The site on ThiS, a thiamine biosynthesis protein from Cellvibrionaceae, posed a mixed chemical problem. A phenylalanine, prolines and small aliphatic residues lay beside an arginine and a polar helical stretch. A binder had to cover the nonpolar surface while compensating any polar groups that it stripped of water.

Target sequence: MSHMHMIEISLNGELMQVPAGSLHTLIANTNPPGQPVAAAINGEFVPRSQHQQTQLQDGDLVDLVSPVGGG

Starting nanobody (VHH): DVQLVESGGGLVQAGGSLRLSCAASGFTVSSYDMYWGRQAPGKGREWVSGILSEGGVPAYASSVKGRFTISRDNAKNTLYLQMNNLKPEDTALYYCARDSGHSGPSAIDYWGQGTQVTVSS

Computed backbone of the complex, before any changes:
């Protein structure tokens, strides 16, 4: 079960190790189910319909924006 | 028929402000993710900002964050981009676009012809 390929990204300015995969998978792993999330990678806004085919790469700068209660 | 018509562009000095409008017909703006993109002369297209249908969640490219604000007015069926503290590098043709909600290469199914923004130094 430790065979997952890990990459390093910046998520909202914080470096972390995450499983290799799509932007969609990253959002699903880091946000409540069904929460609408907008994203940018390396300063480029990524339309939500493109999240599934957008593969994260080692070194990506990922910014996520979501509606959060109380900020 | 789905139609998107941008307006509000023009010539402005650096540090100035413009508000772009994207009037939509043939669909309800709040039912779709909507985006603003731009294309500078001799450059590729880039997405600038988006607003999600659910909750109206806005997002921005890093180059415009803190200066541009996306919004929509559902009563007028219109998308807006408020652009403040404009810089010469913001000079571009600005266009709005609709996300069909389907994954894949044809996900962005409609966009307008754009409105020109020119920022002089």
């Amino acid at each position: 079960m430790s065979h997952m390929h890990m990459i390093e990204i910046s998520l909202n300015g914080e470096l972390m190790q995450v499983p290799a995969g799509s932007l969609h998978t990253l959002i699903a792993n880091t946000n409540p189910p069904g929460q609408p999330v907008a994203a940018a990678i390396n300063g480029e806004f990524v339309p939500r319909s493109q999240h599934q085919q957008t593969q994260l790469q080692d070194g990506d700068l990922v910014d996520l924006v979501s509606p959060v209660g109380g900020g | 028929d789905v139609q998107l018509v941008e307006s509000g562009g023009g010539l402005v000095q650096a540090g100035g402000s413009l508000r772009l409008s994207c009037a939509a017909s043939g669909f309800t703006v709040s039912s779709y993710d909507m985006y603003w993109g731009r294309q500078a002369p001799g450059k590729g297209r880039e997405w600038v900002s988006g607003i999600l249908s659910e909750g109206g969640v806005p997002a921005y490219a890093s180059s415009v964050k803190g200066r541009f604000t996306i919004s929509r007015d559902n009563a007028k069926n219109t998308l807006y981009l408020q652009m403040n503290n404009l810089k010469p590098e913001d000079t571009a043709l600005y266009y709005c676009a609709r996300d069909s909600g389907h994954s894949g290469p044809s996900a962005i199914d409609y966009w307008g012809q754009g409105t020109q923004v020119t920022v002089s130094s």

All structures and binding outcomes here were computational estimates, and none was measured. Numbering is sequential along each chain and follows no antibody scheme. Each candidate was made from the best design up to that point, called the parent sequence, and compared with it.

## Candidate 1: across the CDRs

Relative to the starting design, Y35V, A59I and A107G together were predicted to bind better. In CDR1, Val35 still lay against target Phe45 and Pro47 but lacked the tyrosine's hydrogen bond to the Arg48 backbone. In CDR2, Ile59 reached beyond target Phe45 to Ala38 and Ala39.

In CDR3, Gly107 only grazed target Ser49 and Gln50, but its neighbours gained hydrogen bonds. Binder Asp99 engaged the target's Arg48 backbone, and the backbone of binder Gly104 engaged target Ser49 and Gln50. All three edits were carried forward.

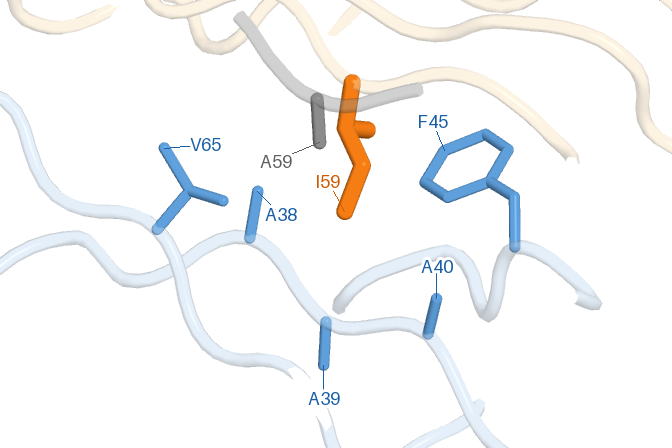
A59I beside target Ala38, Ala39 and Phe45, with the old side chain gray, the new one orange and the target blue. Here and below, any dashes link polar atoms that lie close in one sampled model; the discussion ignores those that don't recur across predictions.

## Candidate 2: positions 59 and 103

With I59A and S103T installed, the nanobody was predicted to be a superior binder. The restored Ala59 touched only target Phe45, while Thr103 rested on target Gln52 without the serine's hydrogen bond. These losses did not explain the gain, and neither edit could be credited alone. Both entered the parent sequence.

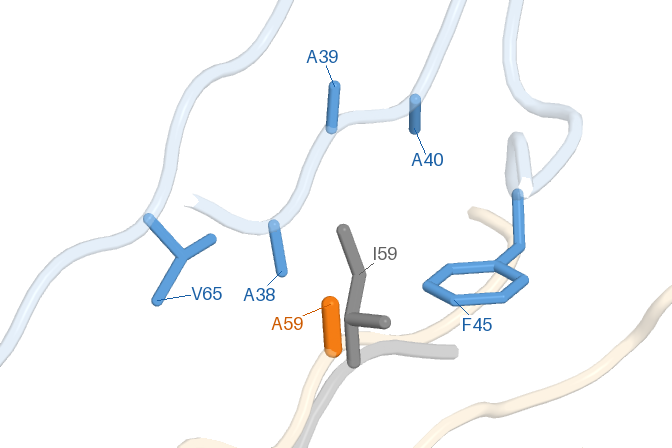
I59A beside target Ala38, Ala39 and Phe45.

## Candidate 3: serine at 59

Bearing A59S, the binder was expected to bind far less strongly. Serine met target Phe45 just as alanine had, so the likely cost was chemical: a hydroxyl pressed against a nonpolar surface gives up water and receives little in return.

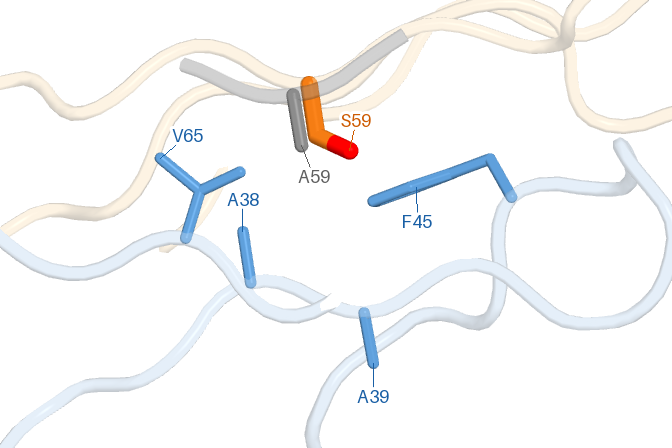
A59S near target Ala38, Phe45 and Val65.

## Candidate 4: proline at 35

According to the prediction, the V35P variant bound far worse than the parent sequence. Pro35 kept the contact with target Phe45 but lost Pro47. Proline also restricts the backbone and lacks an amide hydrogen, so it may have disturbed the binder's local structure.

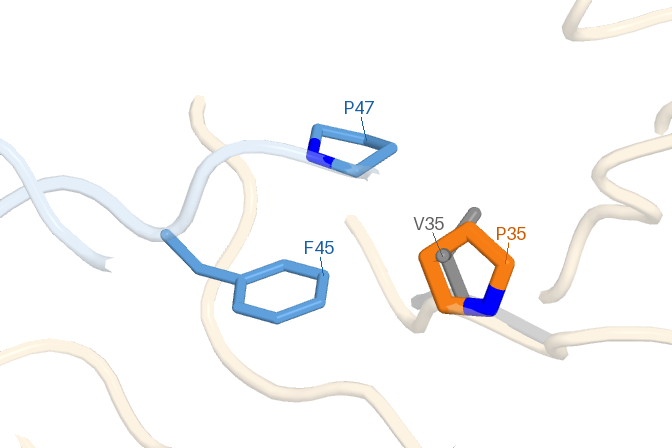
V35P beside target Phe45 and Pro47.

## Candidate 5: alanine at 107

For G107A, predicted affinity fell sharply. Ala107 brushed target Ser49 but no longer Gln50, and binder Gly104 lost its backbone hydrogen bonds to both. This reversal isolated one edit from candidate 1, and suggested that glycine let CDR3 adopt a shape suited to the target's polar helix.

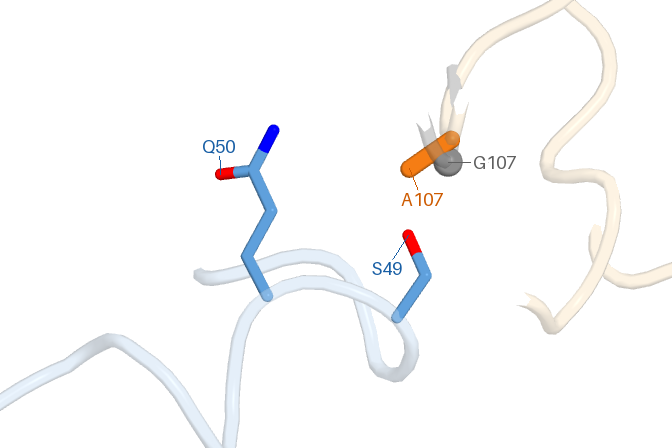
G107A near target Ser49 and Gln50.

## Candidate 6: positions 52, 57 and 104

Relative to the parent sequence, L52W, V57Y and G104S were predicted to bind far worse. Leu52 had covered target Pro36, Val37, Ala38 and Arg48, Val57 had met target Val65, Ser66 and Pro67, and Gly104 had bonded to the target's helix. The variant could not be placed reliably, leaving both aromatic crowding and a stiffer CDR3 as possibilities.

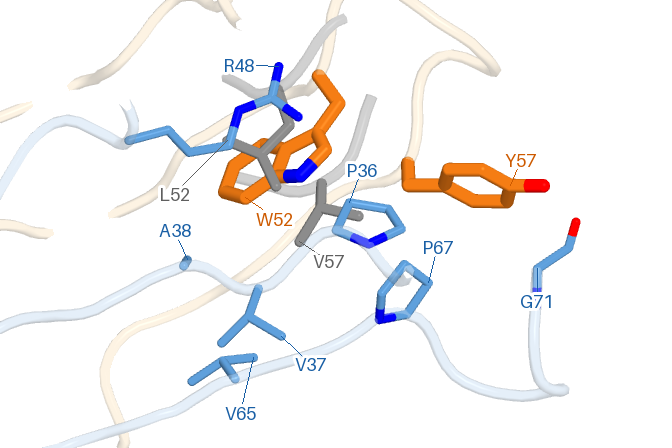
L52W and V57Y among target Pro36, Ala38, Arg48 and Pro67.

## Candidate 7: serine at 99

With D99S installed, the nanobody was modelled as a greatly inferior binder. Asp99 had hydrogen bonded to the backbone of target Arg48 and Ser49 and to the Ser49 side chain. No dependable pose emerged, but a short, neutral serine probably could not replace that carboxylate network.

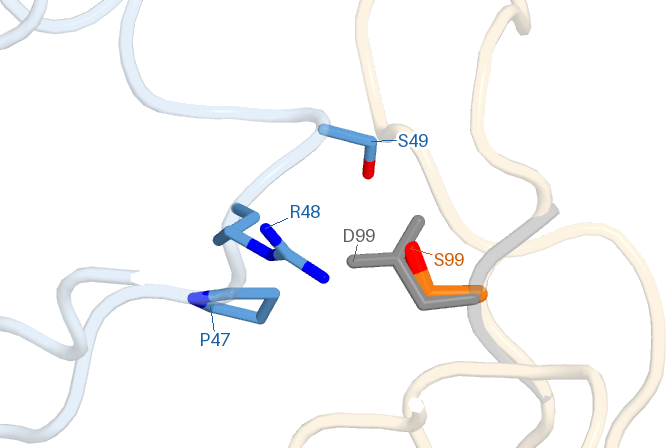
D99S laid onto the parent's pose, beside target Pro47, Arg48 and Ser49.

## Candidate 8: isoleucine at 52

Bearing L52I, the binder was expected to hold the target less strongly. Ile52 retained target Pro36, Ala38 and Arg48 but lost Val37. Isoleucine matches leucine in size and branches nearer the backbone, which pointed to shape as the cause.

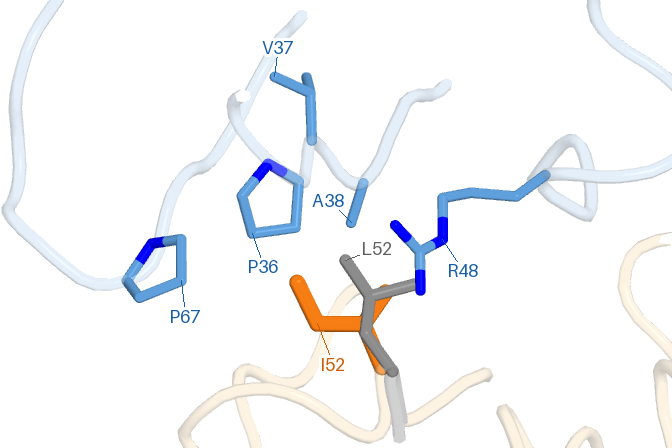
L52I beside target Pro36, Val37, Ala38 and Arg48.

## Candidate 9: asparagine at 99

According to the prediction, the D99N variant bound far worse than the parent sequence. Its placement was uncertain. Asparagine keeps aspartate's outline but loses the charge and trades an acceptor for a donor. Together with D99S, this suggested that the backbone of target Arg48 and Ser49 favored a carboxylate partner.

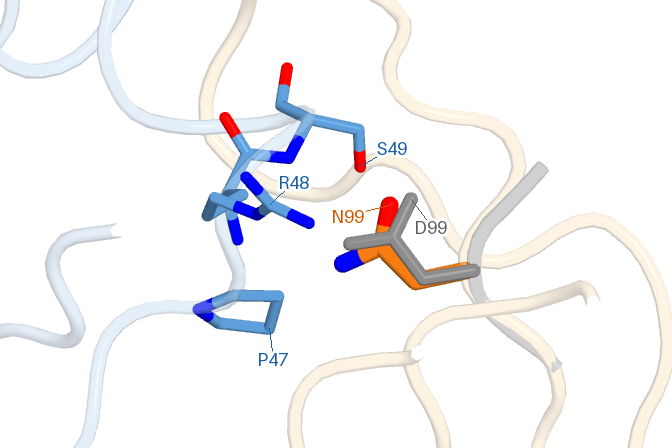
D99N laid onto the parent's pose, near target Pro47, Arg48 and Ser49.

## Candidate 10: lysine at 107

For G107K, computed affinity went down. Lys107 only skimmed target Ser49, binder Gly104 lost its hydrogen bonds, and binder Thr103 left target Gln52. However, binder His102 now met target Arg48, and binder Ser106 bonded to the target's Ser49 backbone. That compensation may explain why lysine cost less than the much smaller alanine.

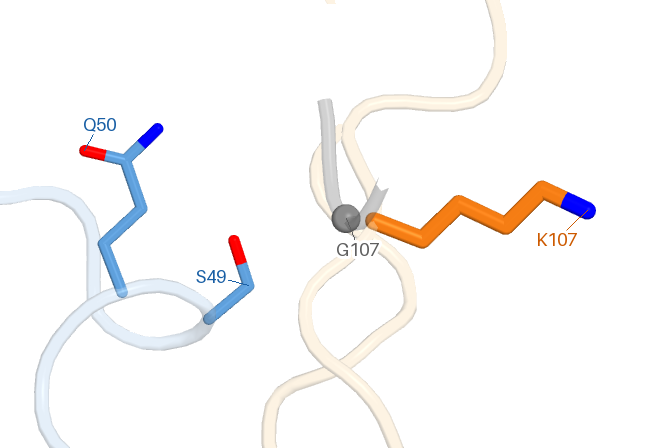
G107K near target Ser49 and Gln50.

## Candidate 11: positions 50 and 54

Relative to the parent sequence, G50M with E54V was predicted to bind far worse. Gly50 had lain just within reach of target Phe45, while Glu54 had touched target Pro36 and formed a salt bridge with Arg48. Valine removed that charge and methionine may have lacked room, but the paired edits gave no trustworthy pose to inspect.

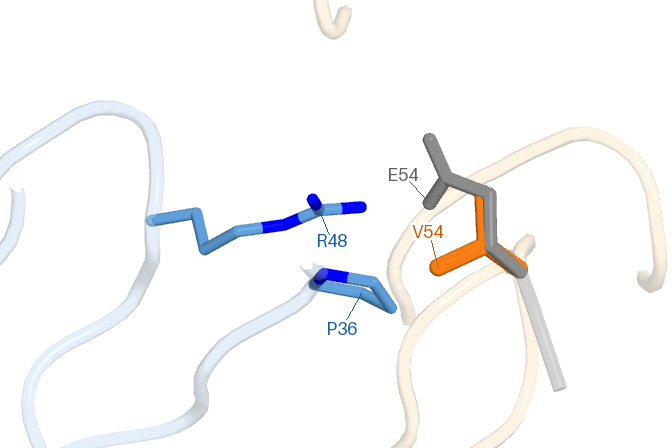
E54V laid onto the parent's pose, beside target Pro36 and Arg48.

## Candidate 12: positions 33, 50 and 54

With D33E, G50Y and E54Y installed, the nanobody was predicted to be a much poorer binder. Asp33 and Glu54 had both paired with target Arg48. The edits lengthened one acid, removed the other and put a ring where glycine had approached target Phe45. Any could have contributed, and the new contacts remained unresolved.

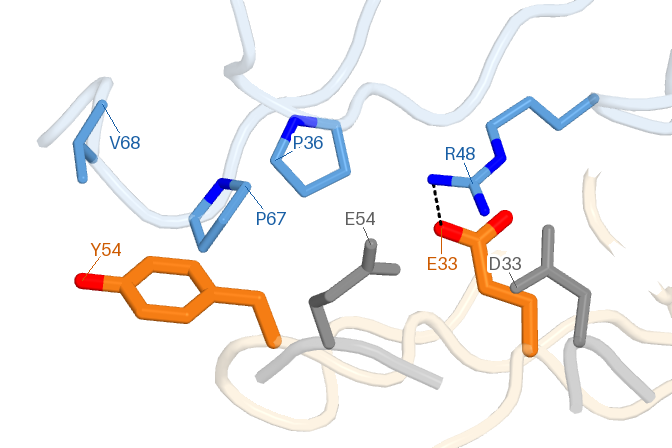
E54Y and D33E with target Pro36, Arg48 and Pro67.

## Candidate 13: tryptophan at 102

Bearing H102W, the binder was expected to bind far less strongly. His102 had scarcely met target Ser49, whereas tryptophan lay against target His24, Arg48 and His51. Meanwhile, binder Gly104 lost its hydrogen bonds to target Ser49 and Gln50. The large ring apparently gained contact at the expense of the surrounding loop's fit.

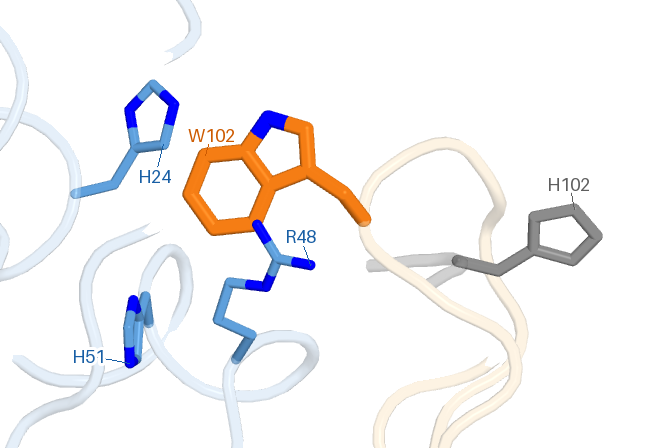
H102W beside target His24, Arg48 and His51, with the old binder laid onto the new pose.

## Candidate 14: positions 35 and 103

According to the prediction, the variant with V35Y and T103G bound far worse than the parent sequence. Tyr35 regained its hydrogen bond to the target's Arg48 backbone while binder Asp99 lost its own, mirroring candidate 1 and hinting at competition. Gly103 gave up target Gln52, and binder Gly104 lost its bond to target Ser49, so tyrosine could not be blamed alone.

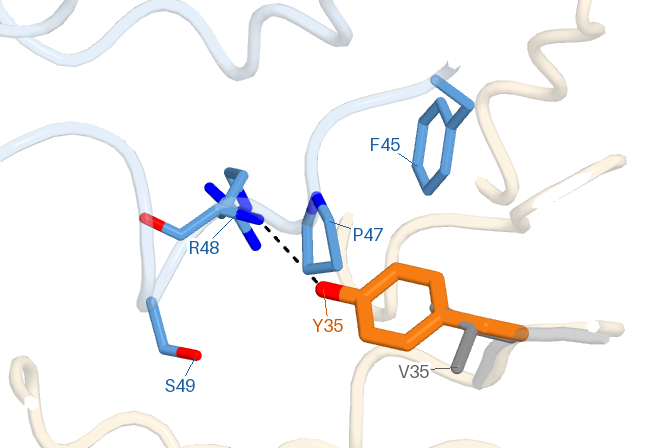
V35Y beside target Phe45, Pro47, Arg48 and Ser49.

## Candidate 15: positions 52, 99 and 107

For L52V, D99N and G107S together, predicted affinity dropped steeply. The model gave no reliable arrangement. D99N had been very costly alone, so the effects of shortening Leu52 beside target Val37 and of replacing the binder's flexible Gly107 could not be separated out.

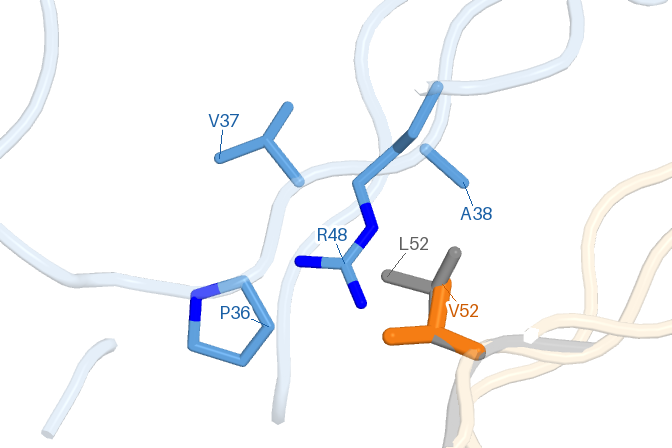
L52V laid onto the parent's pose, near target Pro36, Val37, Ala38 and Arg48.

## Candidate 16: positions 33, 54 and 101

Relative to the parent sequence, D33K, E54D and G101D were predicted to bind far worse. Of the two acids paired with target Arg48, one became positive and the other shorter, while a glycine near target Ser49 acquired a charge. Repulsion between binder Lys33 and the arginine was plausible, though no secure pose supported it.

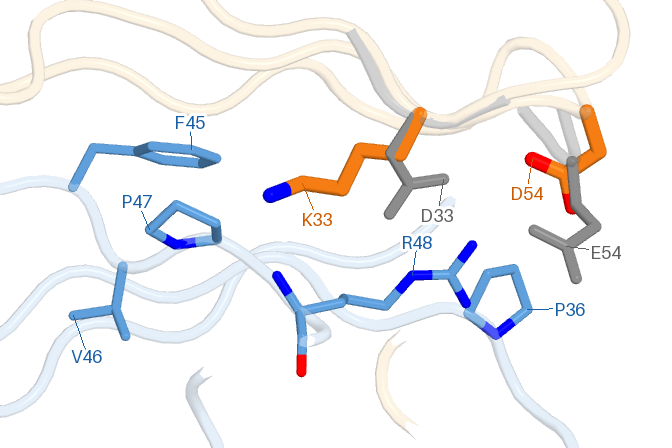
D33K and E54D laid onto the parent's pose, beside target Pro36, Phe45 and Arg48.

## Candidate 17: positions 52, 57 and 102

With L52Y, V57L and H102Q installed, the nanobody was modelled as an inferior binder. Tyr52 kept leucine's contacts and added a hydrogen bond to the target's Val37 backbone. Leu57 held target Pro67 but exchanged Val65 and Ser66 for Pro36 and Ala38, and Gln102 stayed marginal. The contacts offered no clear cause, and candidate 2 remained the parent sequence.

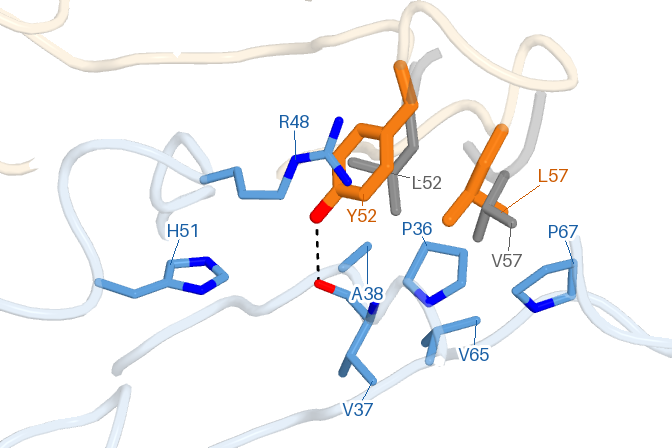
L52Y and V57L among target Pro36, Val37, Ala38, Val65 and Pro67.

## Candidate 18: threonine at 58

Bearing P58T, the binder was expected to bind more strongly. Proline had grazed target Val65, and threonine lightly touched Ala38 as well. Binder Ala59 gained packing against target Ala38, perhaps because removing proline let CDR2 settle differently. Binder Val35 lost target Pro47 and binder Gly104 lost its bond to target Ser49, so neither contact appeared indispensable. The edit was kept.

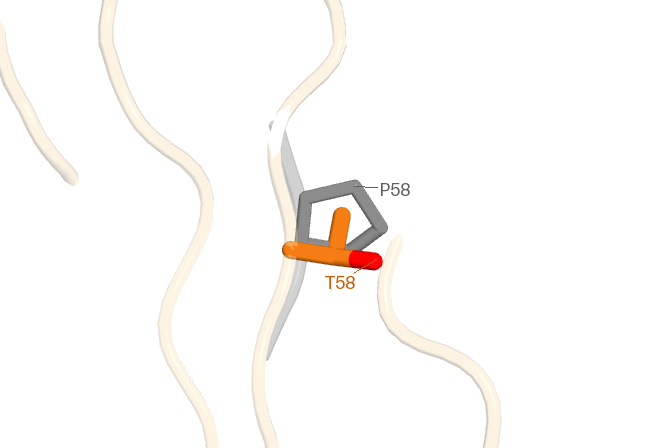
P58T, with no target residue close enough to be drawn.

## What the predictions favored

Candidate 18 was the best design overall. It differed from the start by Y35V, P58T, S103T and A107G, and was predicted to bind far better, through a confidently modelled interface.

Final sequence: DVQLVESGGGLVQAGGSLRLSCAASGFTVSSYDMVWGRQAPGKGREWVSGILSEGGVTAYASSVKGRFTISRDNAKNTLYLQMNNLKPEDTALYYCARDSGHTGPSGIDYWGQGTQVTVSS

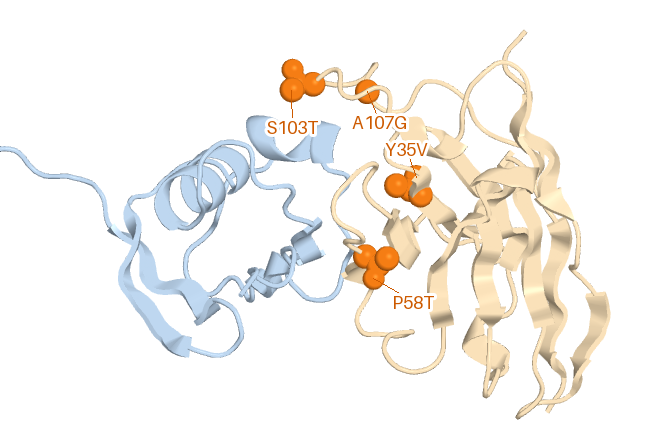
The final complex, with the target pale blue, the binder pale orange and side chains that differ from the start as orange spheres.

On the target's nonpolar surface, the predictions favored leucine at binder position 52 against target Pro36 to Ala38, and alanine at 59 against target Phe45. Binder Val35, Val57, Trp47 and Ile108 completed the packing, although the last two were never varied. Threonine was preferred to proline at 58.

On the polar side, the favored binder held target Arg48 with Asp33 and Glu54, acids edited only in combinations. Single edits gave firmer support to aspartate at 99, facing the target's Arg48 and Ser49 backbone, and to glycine at 107, which seemed to help binder Gly104 reach target Gln50.

The predictions argued against neutralizing binder Asp99, and against serine at 59, proline at 35, isoleucine at 52 or tryptophan at 102. Combinations that added bulk at 50, 52 or 57 also fared poorly. Matching shape and charge appeared to matter more here than adding contacts.